# A nanobody on the mixed-charge face of archaeal Cas2

## The site and its chemical problem

The target is Cas2, a CRISPR-associated protein from Archaea that works with Cas1 to store new spacers. The site asks one small binder to handle three kinds of surface: a polar helix rich in lysine and asparagine, a greasy patch beside a strand, and a tail crowded with glutamates. Charges that suit one end are wrong for the other. The structures and the verdicts below are all computed; no affinity has been measured, and whether any of these designs binds is unknown.

Target sequence: MLVYLYDLKSSVKDYNRLKRNFYYHLNKNGYNQYFWKTKSVLVAPDEMERALDGFFKDFNKFVVAYKIHTDSIEEME

Starting nanobody: QVQLVESVGGLVQPGDSLRLSCAASGPISNIDFTAWFRQVPGKEREFVSHIRSDGSTNYADSVEGRFTISRDSAKRTVYLQMNTLAPEDTAAYYCAAHIIERRGRRITDTSYSWGQGTLVTVSS

Computed backbone of the complex, before any changes:
Amino acid sequence: MLVYLYDLKSSVKDYNRLKRNFYYHLNKNGYNQYFWKTKSVLVAPDEMERALDGFFKDFNKFVVAYKIHTDSIEEME
Amino acid sequence: QVQLVESVGGLVQPGDSLRLSCAASGPISNIDFTAWFRQVPGKEREFVSHIRSDGSTNYADSVEGRFTISRDSAKRTVYLQMNTLAPEDTAAYYCAAHIIERRGRRITDTSYSWGQGTLVTVSS
């Protein structure tokens, strides 16, 4: 499975507009389904890798993202 | 194994409506959402709509206002009502169940189970 961790660059010009645009497109692609506990973490099937990589690449001037290949993820108590 | 069986599609005229169904069998308690995707030959598969187990829905821009996703839990069936169809809606339509497996607070697997695909053709 894949885990995407991302952060929005809050120091950029037009931050609020860029944030709205980012989440608008995330939702319209259906990627909001992969939110796990927070909006900063996506948990997705391996077959989504190319689509999600392309999505984050399109926003790489505004979004810092890390991709993790893993067999599991656990919420700490 | 979750199995999905889609209804037959069809050939329709611009402006027509069509309803697709996706019937699920097997261990459906592991499904956290069901989605519709579509694919035009030679293009990547695109998101159309999804419905979560809590009933919340989402739609791609290209279909919002024209398509409606719904669920009949008693029949284990998800529907896609497609209104005001246009030639650009011509595609193979796939239902997909997103399956999530847990052990306590740990996610141990996430995958899709796919329907067979159903062709919708809107004449030009």

Residues are numbered sequentially along each chain, not by an antibody scheme. In the starting model, the binder's framework acids E44, D61 and E64 pair with target R50 and K28. Binder CDR2 lies along target N27 to Q33. Binder CDR3 runs from target Y34 and P45, over M1 and W36, to the tail at S72 to E77.

## CDR1 against the helix end

Step 1 is F33A. Binder F33, in CDR1, packs against target Q33 and Y34. The change is expected to enhance affinity by a large margin, and F33A becomes the parent sequence. A33 still packs on target Q33 but no longer on Y34. Elsewhere, binder Y112 gains a hydrogen bond to target Q33, R105 a salt bridge with E77, and I107 packing on V43. A smaller side chain may let the rest of the binder settle closer.

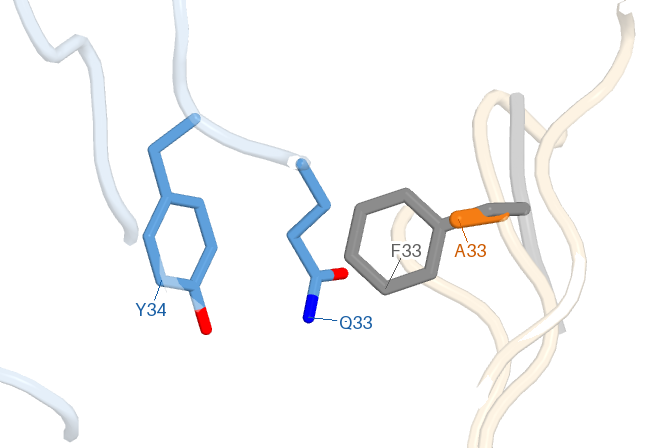
F33A in binder CDR1, with the old side chain in gray, the new one in orange and target Q33 and Y34 in blue. The close-ups each come from a single predicted structure, whose polar contacts are dashed; the text follows the consensus of the predictions, so the two can differ.

## CDR3 between the greasy patch and the acidic tail

Step 2 is D109N + T110V + Y112N. Binder D109 only comes near target M1, T110 packs on M1 and P45, and Y112 hydrogen-bonds to Q33 and Y34 while packing on Y34, P45, E47 and M48. The variant scores far below the parent sequence, which stays. V110 adds contact with target A44, but N112 reaches only E47, and binder W114 loses its packing there. The lost hydrophobic bulk at 112 is a likely cost, though three changes came together.

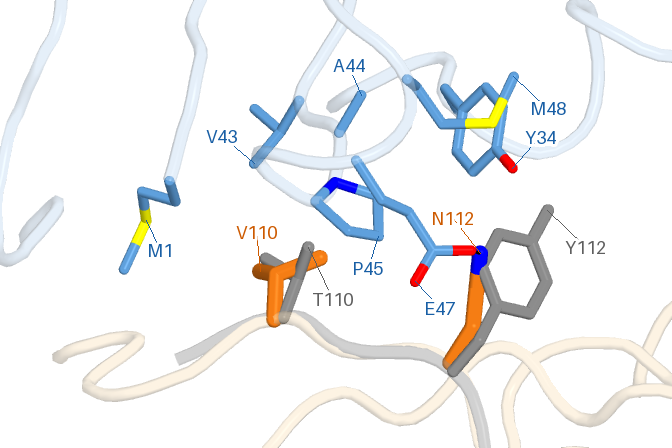
Y112N and T110V, with target M1, Y34, V43, A44, P45, E47 and M48.

Step 3 is R106E. Binder R106 packs on target S72 and E74 and forms a salt bridge with E74. The predicted effect is strongly negative, and the change is dropped. The model gives no reliable placement for E106; a negative charge facing an acidic tail probably meets repulsion.

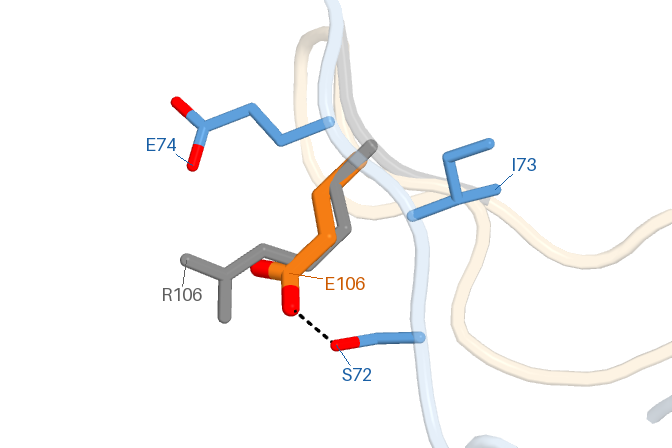
R106E, with target S72, I73 and E74.

Step 4 is R105H + R106N + D109R. Binder R105 pairs with target E75 and E77 and also bonds to E75 backbone to backbone; R106 holds E74, and D109 lies near M1. The set is expected to reduce affinity greatly, so the parent sequence is kept. None of the three new residues is placed reliably. Weakening two positive charges beside the glutamates plausibly hurts, but R109 may contribute too.

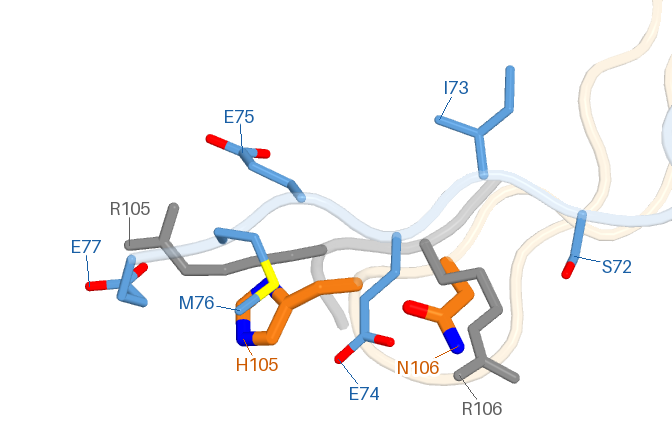
R105H and R106N, with target S72, I73, E74, E75, M76 and E77.

Step 5 is R105Q, which tests that arginine alone, with its salt bridges to target E75 and E77 and its packing on both. The variant scores clearly below the parent sequence, which is unchanged. Q105 stays near the tail but makes only slight contact. Glutamine is polar yet uncharged, so it cannot replace the salt bridges.

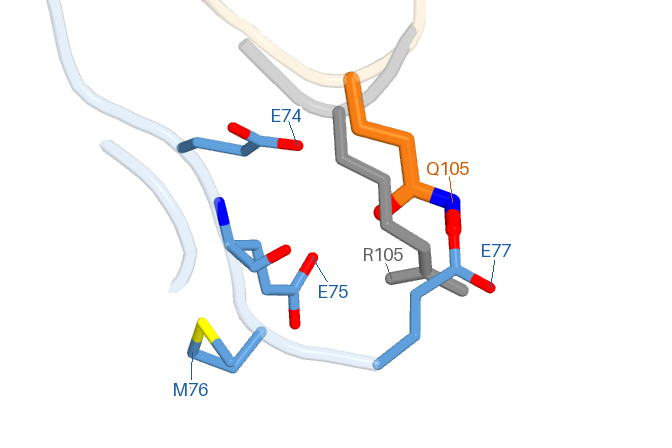
R105Q, with target E74, E75, M76 and E77.

Step 6 is H98K + I107L + T110V. Binder H98 packs on target Y34 and P45. I107 packs on M1, W36, V43 and I73 and pairs with I73 through the backbone, while T110 touches M1 and P45. The predicted effect is close to neutral, and the parent sequence stays. K98 hydrogen-bonds to the backbone of target Q33 but leaves P45; L107 keeps W36, I73 and the backbone pairing; V110 adds V43 and A44. Swapping one greasy side chain for another probably keeps most of the fit.

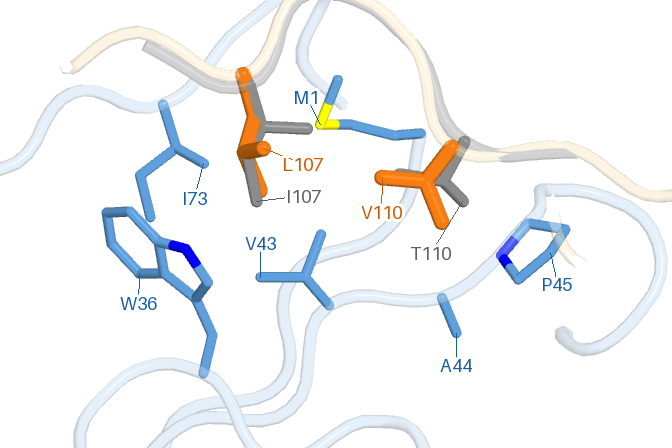
I107L and T110V, with target M1, W36, V43, A44, P45 and I73.

Step 7 is Y59F + R105S + Y112G. Binder Y59, in CDR2, sits at the edge of target K28; R105 holds the tail, and Y112 covers Y34, P45, E47 and M48. The variant scores far below the parent sequence and is not carried forward. S105 makes one hydrogen bond to target E74, G112 keeps only slight contact with P45 and E47, and F59 has no lasting contact. Binder E44 also loses its salt bridge with R50. The lost charge at 105 likely contributes, but the shares cannot be separated.

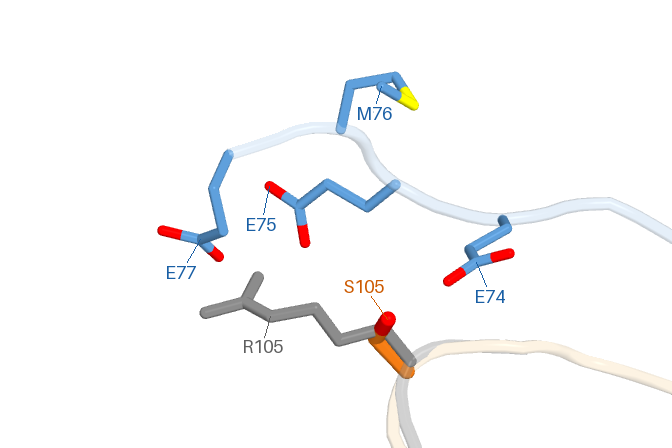
R105S, with target E74, E75, M76 and E77.

Step 8 is S111K. Binder S111 makes only marginal contact with target P45. The change leaves the predicted affinity about where it was, and the parent sequence stands. K111 is just as marginal, while binder I107 loses its packing on target V43. A side chain this peripheral seems to have little to gain or lose.

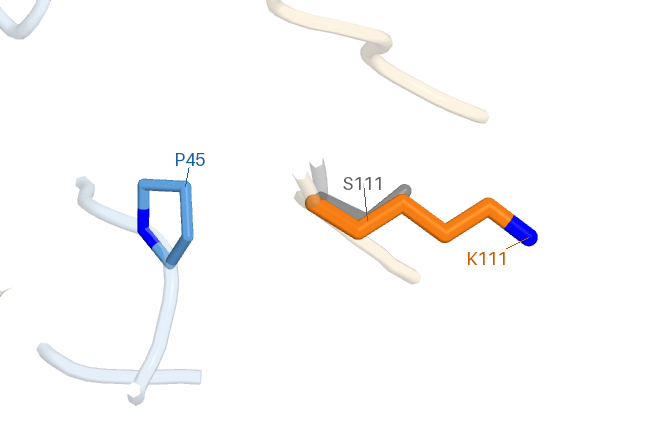
S111K, with target P45.

## CDR2 and the tip of CDR3

Step 9 is S53R + N58T + S111W. Binder S53 touches nothing on the target, N58 hydrogen-bonds to N32, and S111 is at the margin of P45. Together the changes are expected to enhance affinity, by a plain rather than a large step, and this variant is the new parent sequence. T58 keeps the bond to target N32, R53 remains free, and W111 is still marginal. Binder R52 even loses packing on Q33, and R105 its bridge to E77. The contacts do not explain the gain, and no single change can claim it.

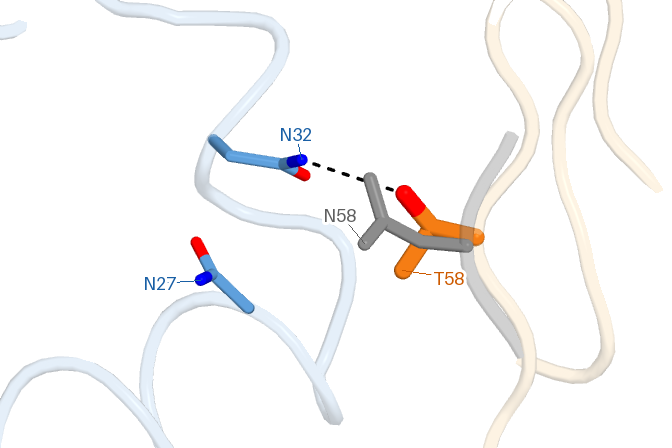
N58T in binder CDR2, with target N27 and N32.

Step 10 is Y112E, alone. Binder Y112 hydrogen-bonds to target Q33 and Y34 and packs on Y34, P45, E47 and M48. The predicted effect is negative, and large; the change is discarded. E112 has no dependable position in the model. An acid near target E47, in place of a large aromatic ring, probably brings repulsion as well as lost packing.

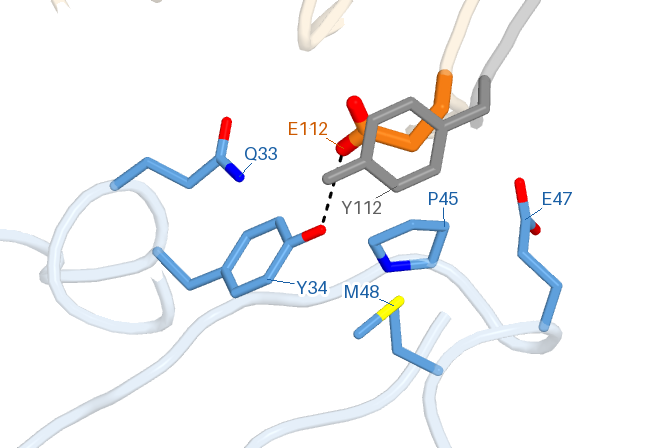
Y112E, with target Q33, Y34, P45, E47 and M48.

Step 11 is Y59D + T110F + W111I. Binder Y59 makes a hydrogen bond to target K28 through its own backbone, T110 packs on M1, A44 and P45, and W111 is marginal at P45. The variant scores far below the parent sequence, which remains. No new side chain is placed with confidence. F110 may be too large for its spot, but the combination leaves that open.

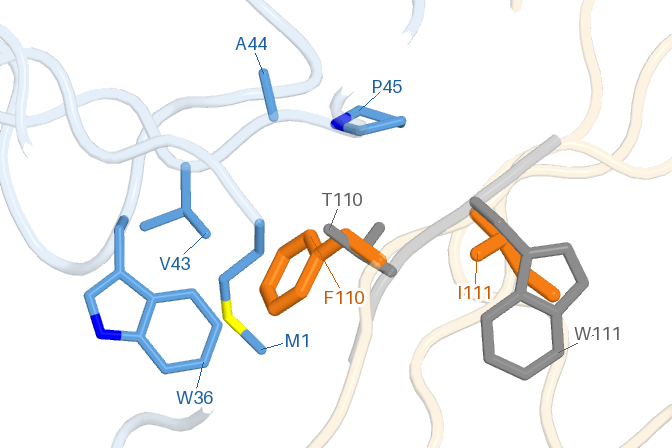
T110F and W111I, with target M1, W36, V43, A44 and P45.

Step 12 is T108P. Binder T108 has only passing contact with target D71 and S72. Even so, the change is expected to reduce affinity sharply, and it goes no further. The contacts at 108 do not account for this. Proline is rigid, so it may disturb the loop that presents binder R106 and I107.

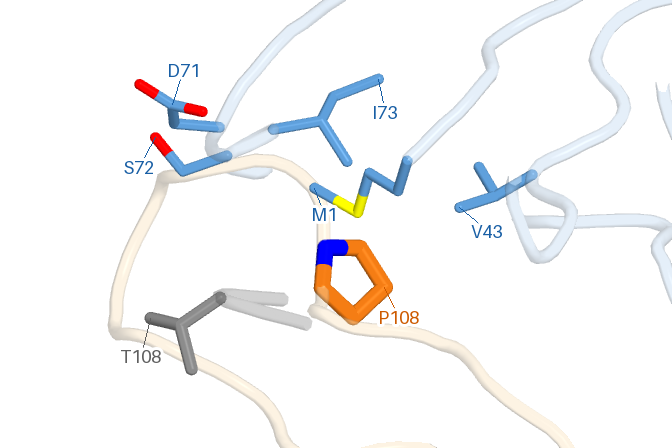
T108P laid onto the earlier design's pose, with target M1, V43, D71, S72 and I73.

## The helix edge and the core of CDR3

Step 13 is Y59E, at the CDR2 position whose backbone bonds to target K28. It scores level with the parent sequence, which is retained. The backbone bond survives, though binder R105 loses a side-chain bond to the backbone of E75. Since residue 59 meets the target through its backbone, its side chain may matter little.

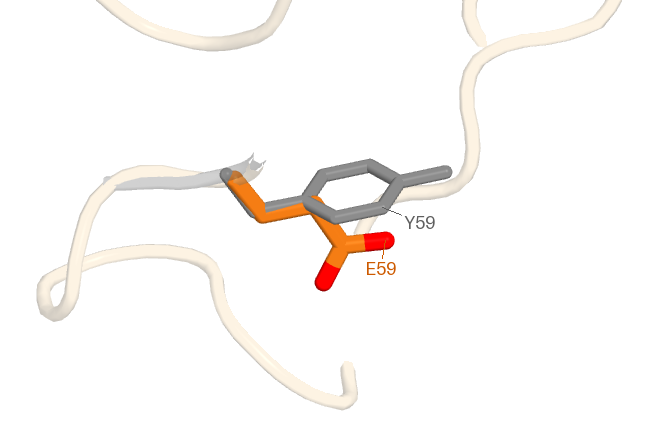
Y59E in binder CDR2, where no target residue is close enough to be drawn.

Step 14 is R106K + T110L + Y112L. Binder R106 bridges to target E74, T110 packs on M1, A44 and P45, and Y112 bonds to Q33 and Y34 within its wider packing. The predicted effect is negative, plainly but not drastically, and the parent sequence stays. L110 adds target V43 and L112 keeps P45 and E47, but K106 packs on S72 and E74 without the salt bridge. That lost bridge is a plausible cost, unproven among three changes.

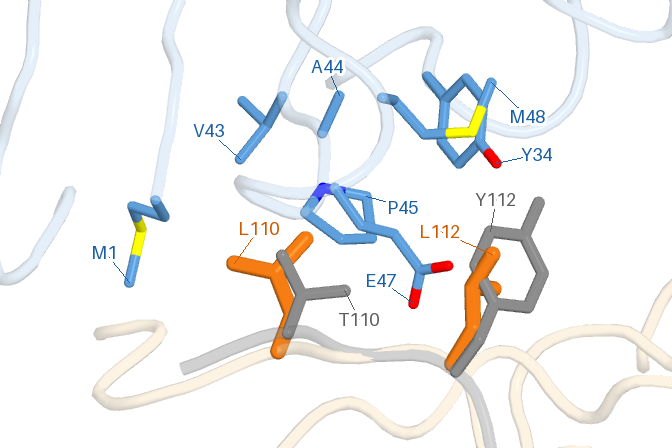
Y112L and T110L, with target M1, Y34, V43, A44, P45, E47 and M48.

Step 15 is R52F + R102M + T110R. Binder R52 hydrogen-bonds to the backbone of target N32, R102 brushes W36, and T110 sits on M1, A44 and P45. The set scores far below the parent sequence and is left behind. F52 packs on target N32 and Q33, and M102 has no steady contact. R110 reaches V43 but leaves M1, A44 and P45; a charged side chain probably suits that greasy patch poorly, though R52F may matter as well.

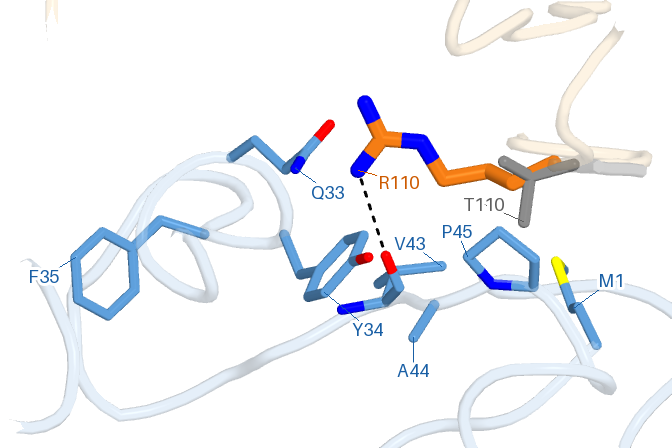
T110R, with target M1, Q33, Y34, F35, V43, A44 and P45.

Step 16 is R52Y, which changes only the arginine that bonds to the backbone of target N32. It is expected to reduce affinity by a large margin, and R52 is kept. Y52 bonds to the backbones of both N32 and Q33 and packs on Q33, so the contacts look richer, not poorer. They do not explain the drop.

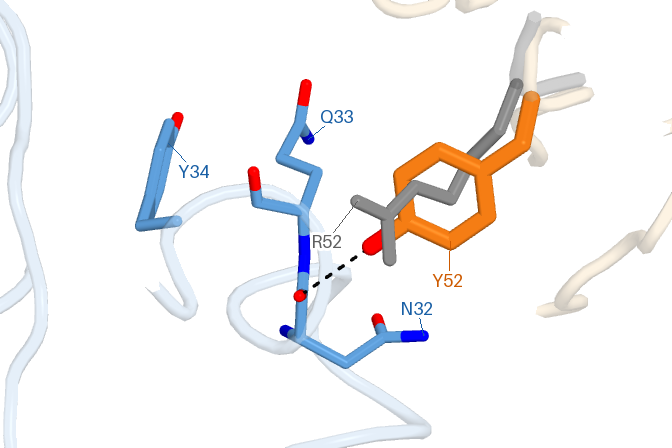
R52Y, with target N32, Q33 and Y34.

Step 17 is R102T + W111F + Y112I. Binder R102 and W111 are marginal at target W36 and P45, while Y112 has its hydrogen bonds to Q33 and Y34 and its broad packing. The variant scores neither clearly above nor clearly below the parent sequence, which stays. I112 gives up both hydrogen bonds but still packs on target P45, E47 and M48. Its hydrophobic bulk may be what preserves the prediction.

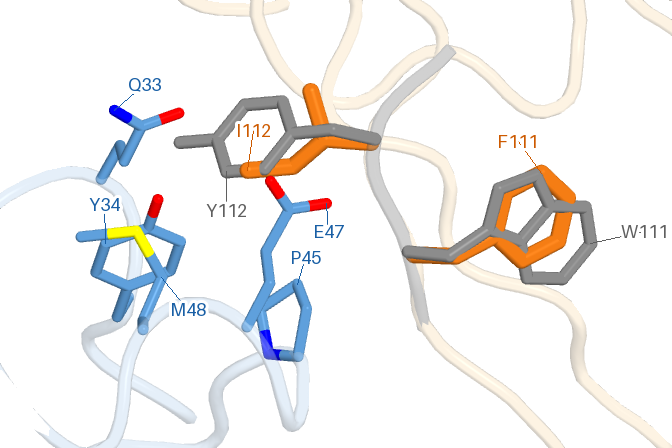
Y112I and W111F, with target Q33, Y34, P45, E47 and M48.

Step 18 is T58M + R106M + I107Y. Binder T58 bonds to target N32 and R106 bridges to E74; I107 packs on M1, W36 and V43 and pairs with I73 through the backbone. The predicted effect is strongly negative, and the variant is set aside. None of the three is placed reliably. Methionine cannot answer the charge of target E74, which is one likely cause among several.

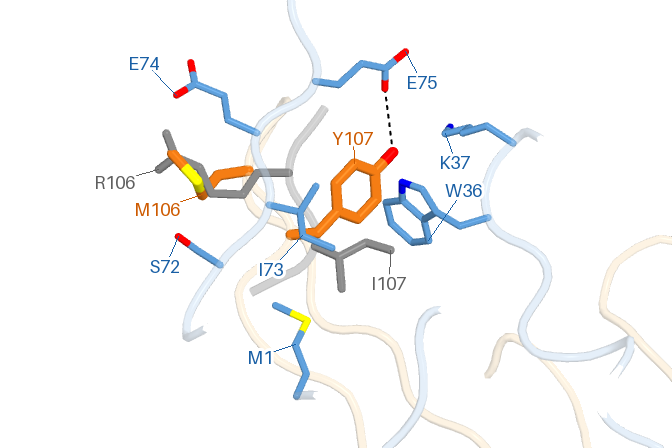
I107Y and R106M, with target M1, W36, K37, S72, I73, E74 and E75.

The best design is therefore the parent sequence from step 9, carrying F33A + S53R + N58T + S111W. It is predicted to bind far better than the starting nanobody.

Final nanobody: QVQLVESVGGLVQPGDSLRLSCAASGPISNIDATAWFRQVPGKEREFVSHIRRDGSTTYADSVEGRFTISRDSAKRTVYLQMNTLAPEDTAAYYCAAHIIERRGRRITDTWYSWGQGTLVTVSS

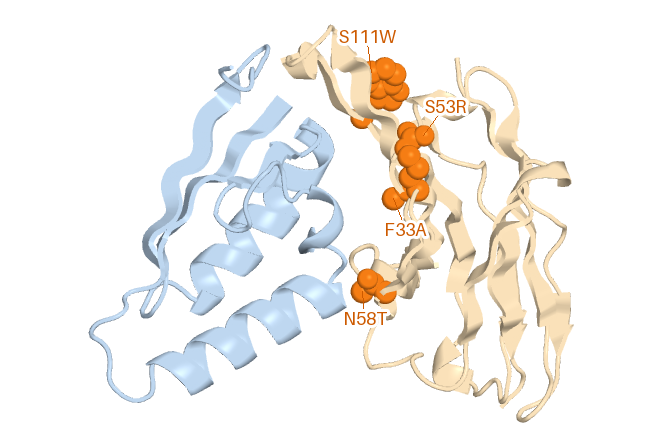
The whole final complex, with the target in pale blue, the binder in pale orange and the side chains changed from the start as orange spheres.

## What this target wants from a binder

The predictions favor positive charge against the glutamate tail. Binder R105 is the clearer case for keeping arginine, since glutamine alone costs predicted affinity. At 106, an acid alone is strongly unfavorable, and every set that replaces this arginine also scores lower.

Near target P45, E47 and M48, they favor a bulky, hydrophobic residue at binder 112. Tyrosine serves well, isoleucine is tolerated in company, and glutamate should be avoided. Binder 107 suits an aliphatic side chain: leucine is tolerated within a set, while tyrosine appears only in a poor one. At 110, threonine or valine looks safer than phenylalanine or arginine, though each was seen only in combination.

Along the helix, the predictions favor alanine over phenylalanine at binder 33, and arginine over tyrosine at 52, for reasons the contacts leave unclear. Proline at 108 is best avoided. Positions 59 and 111 look more forgiving, as glutamate and lysine respectively change little there. The framework acids facing target K28 and R50 suit those charges and are sensible to keep, but no step tests them directly.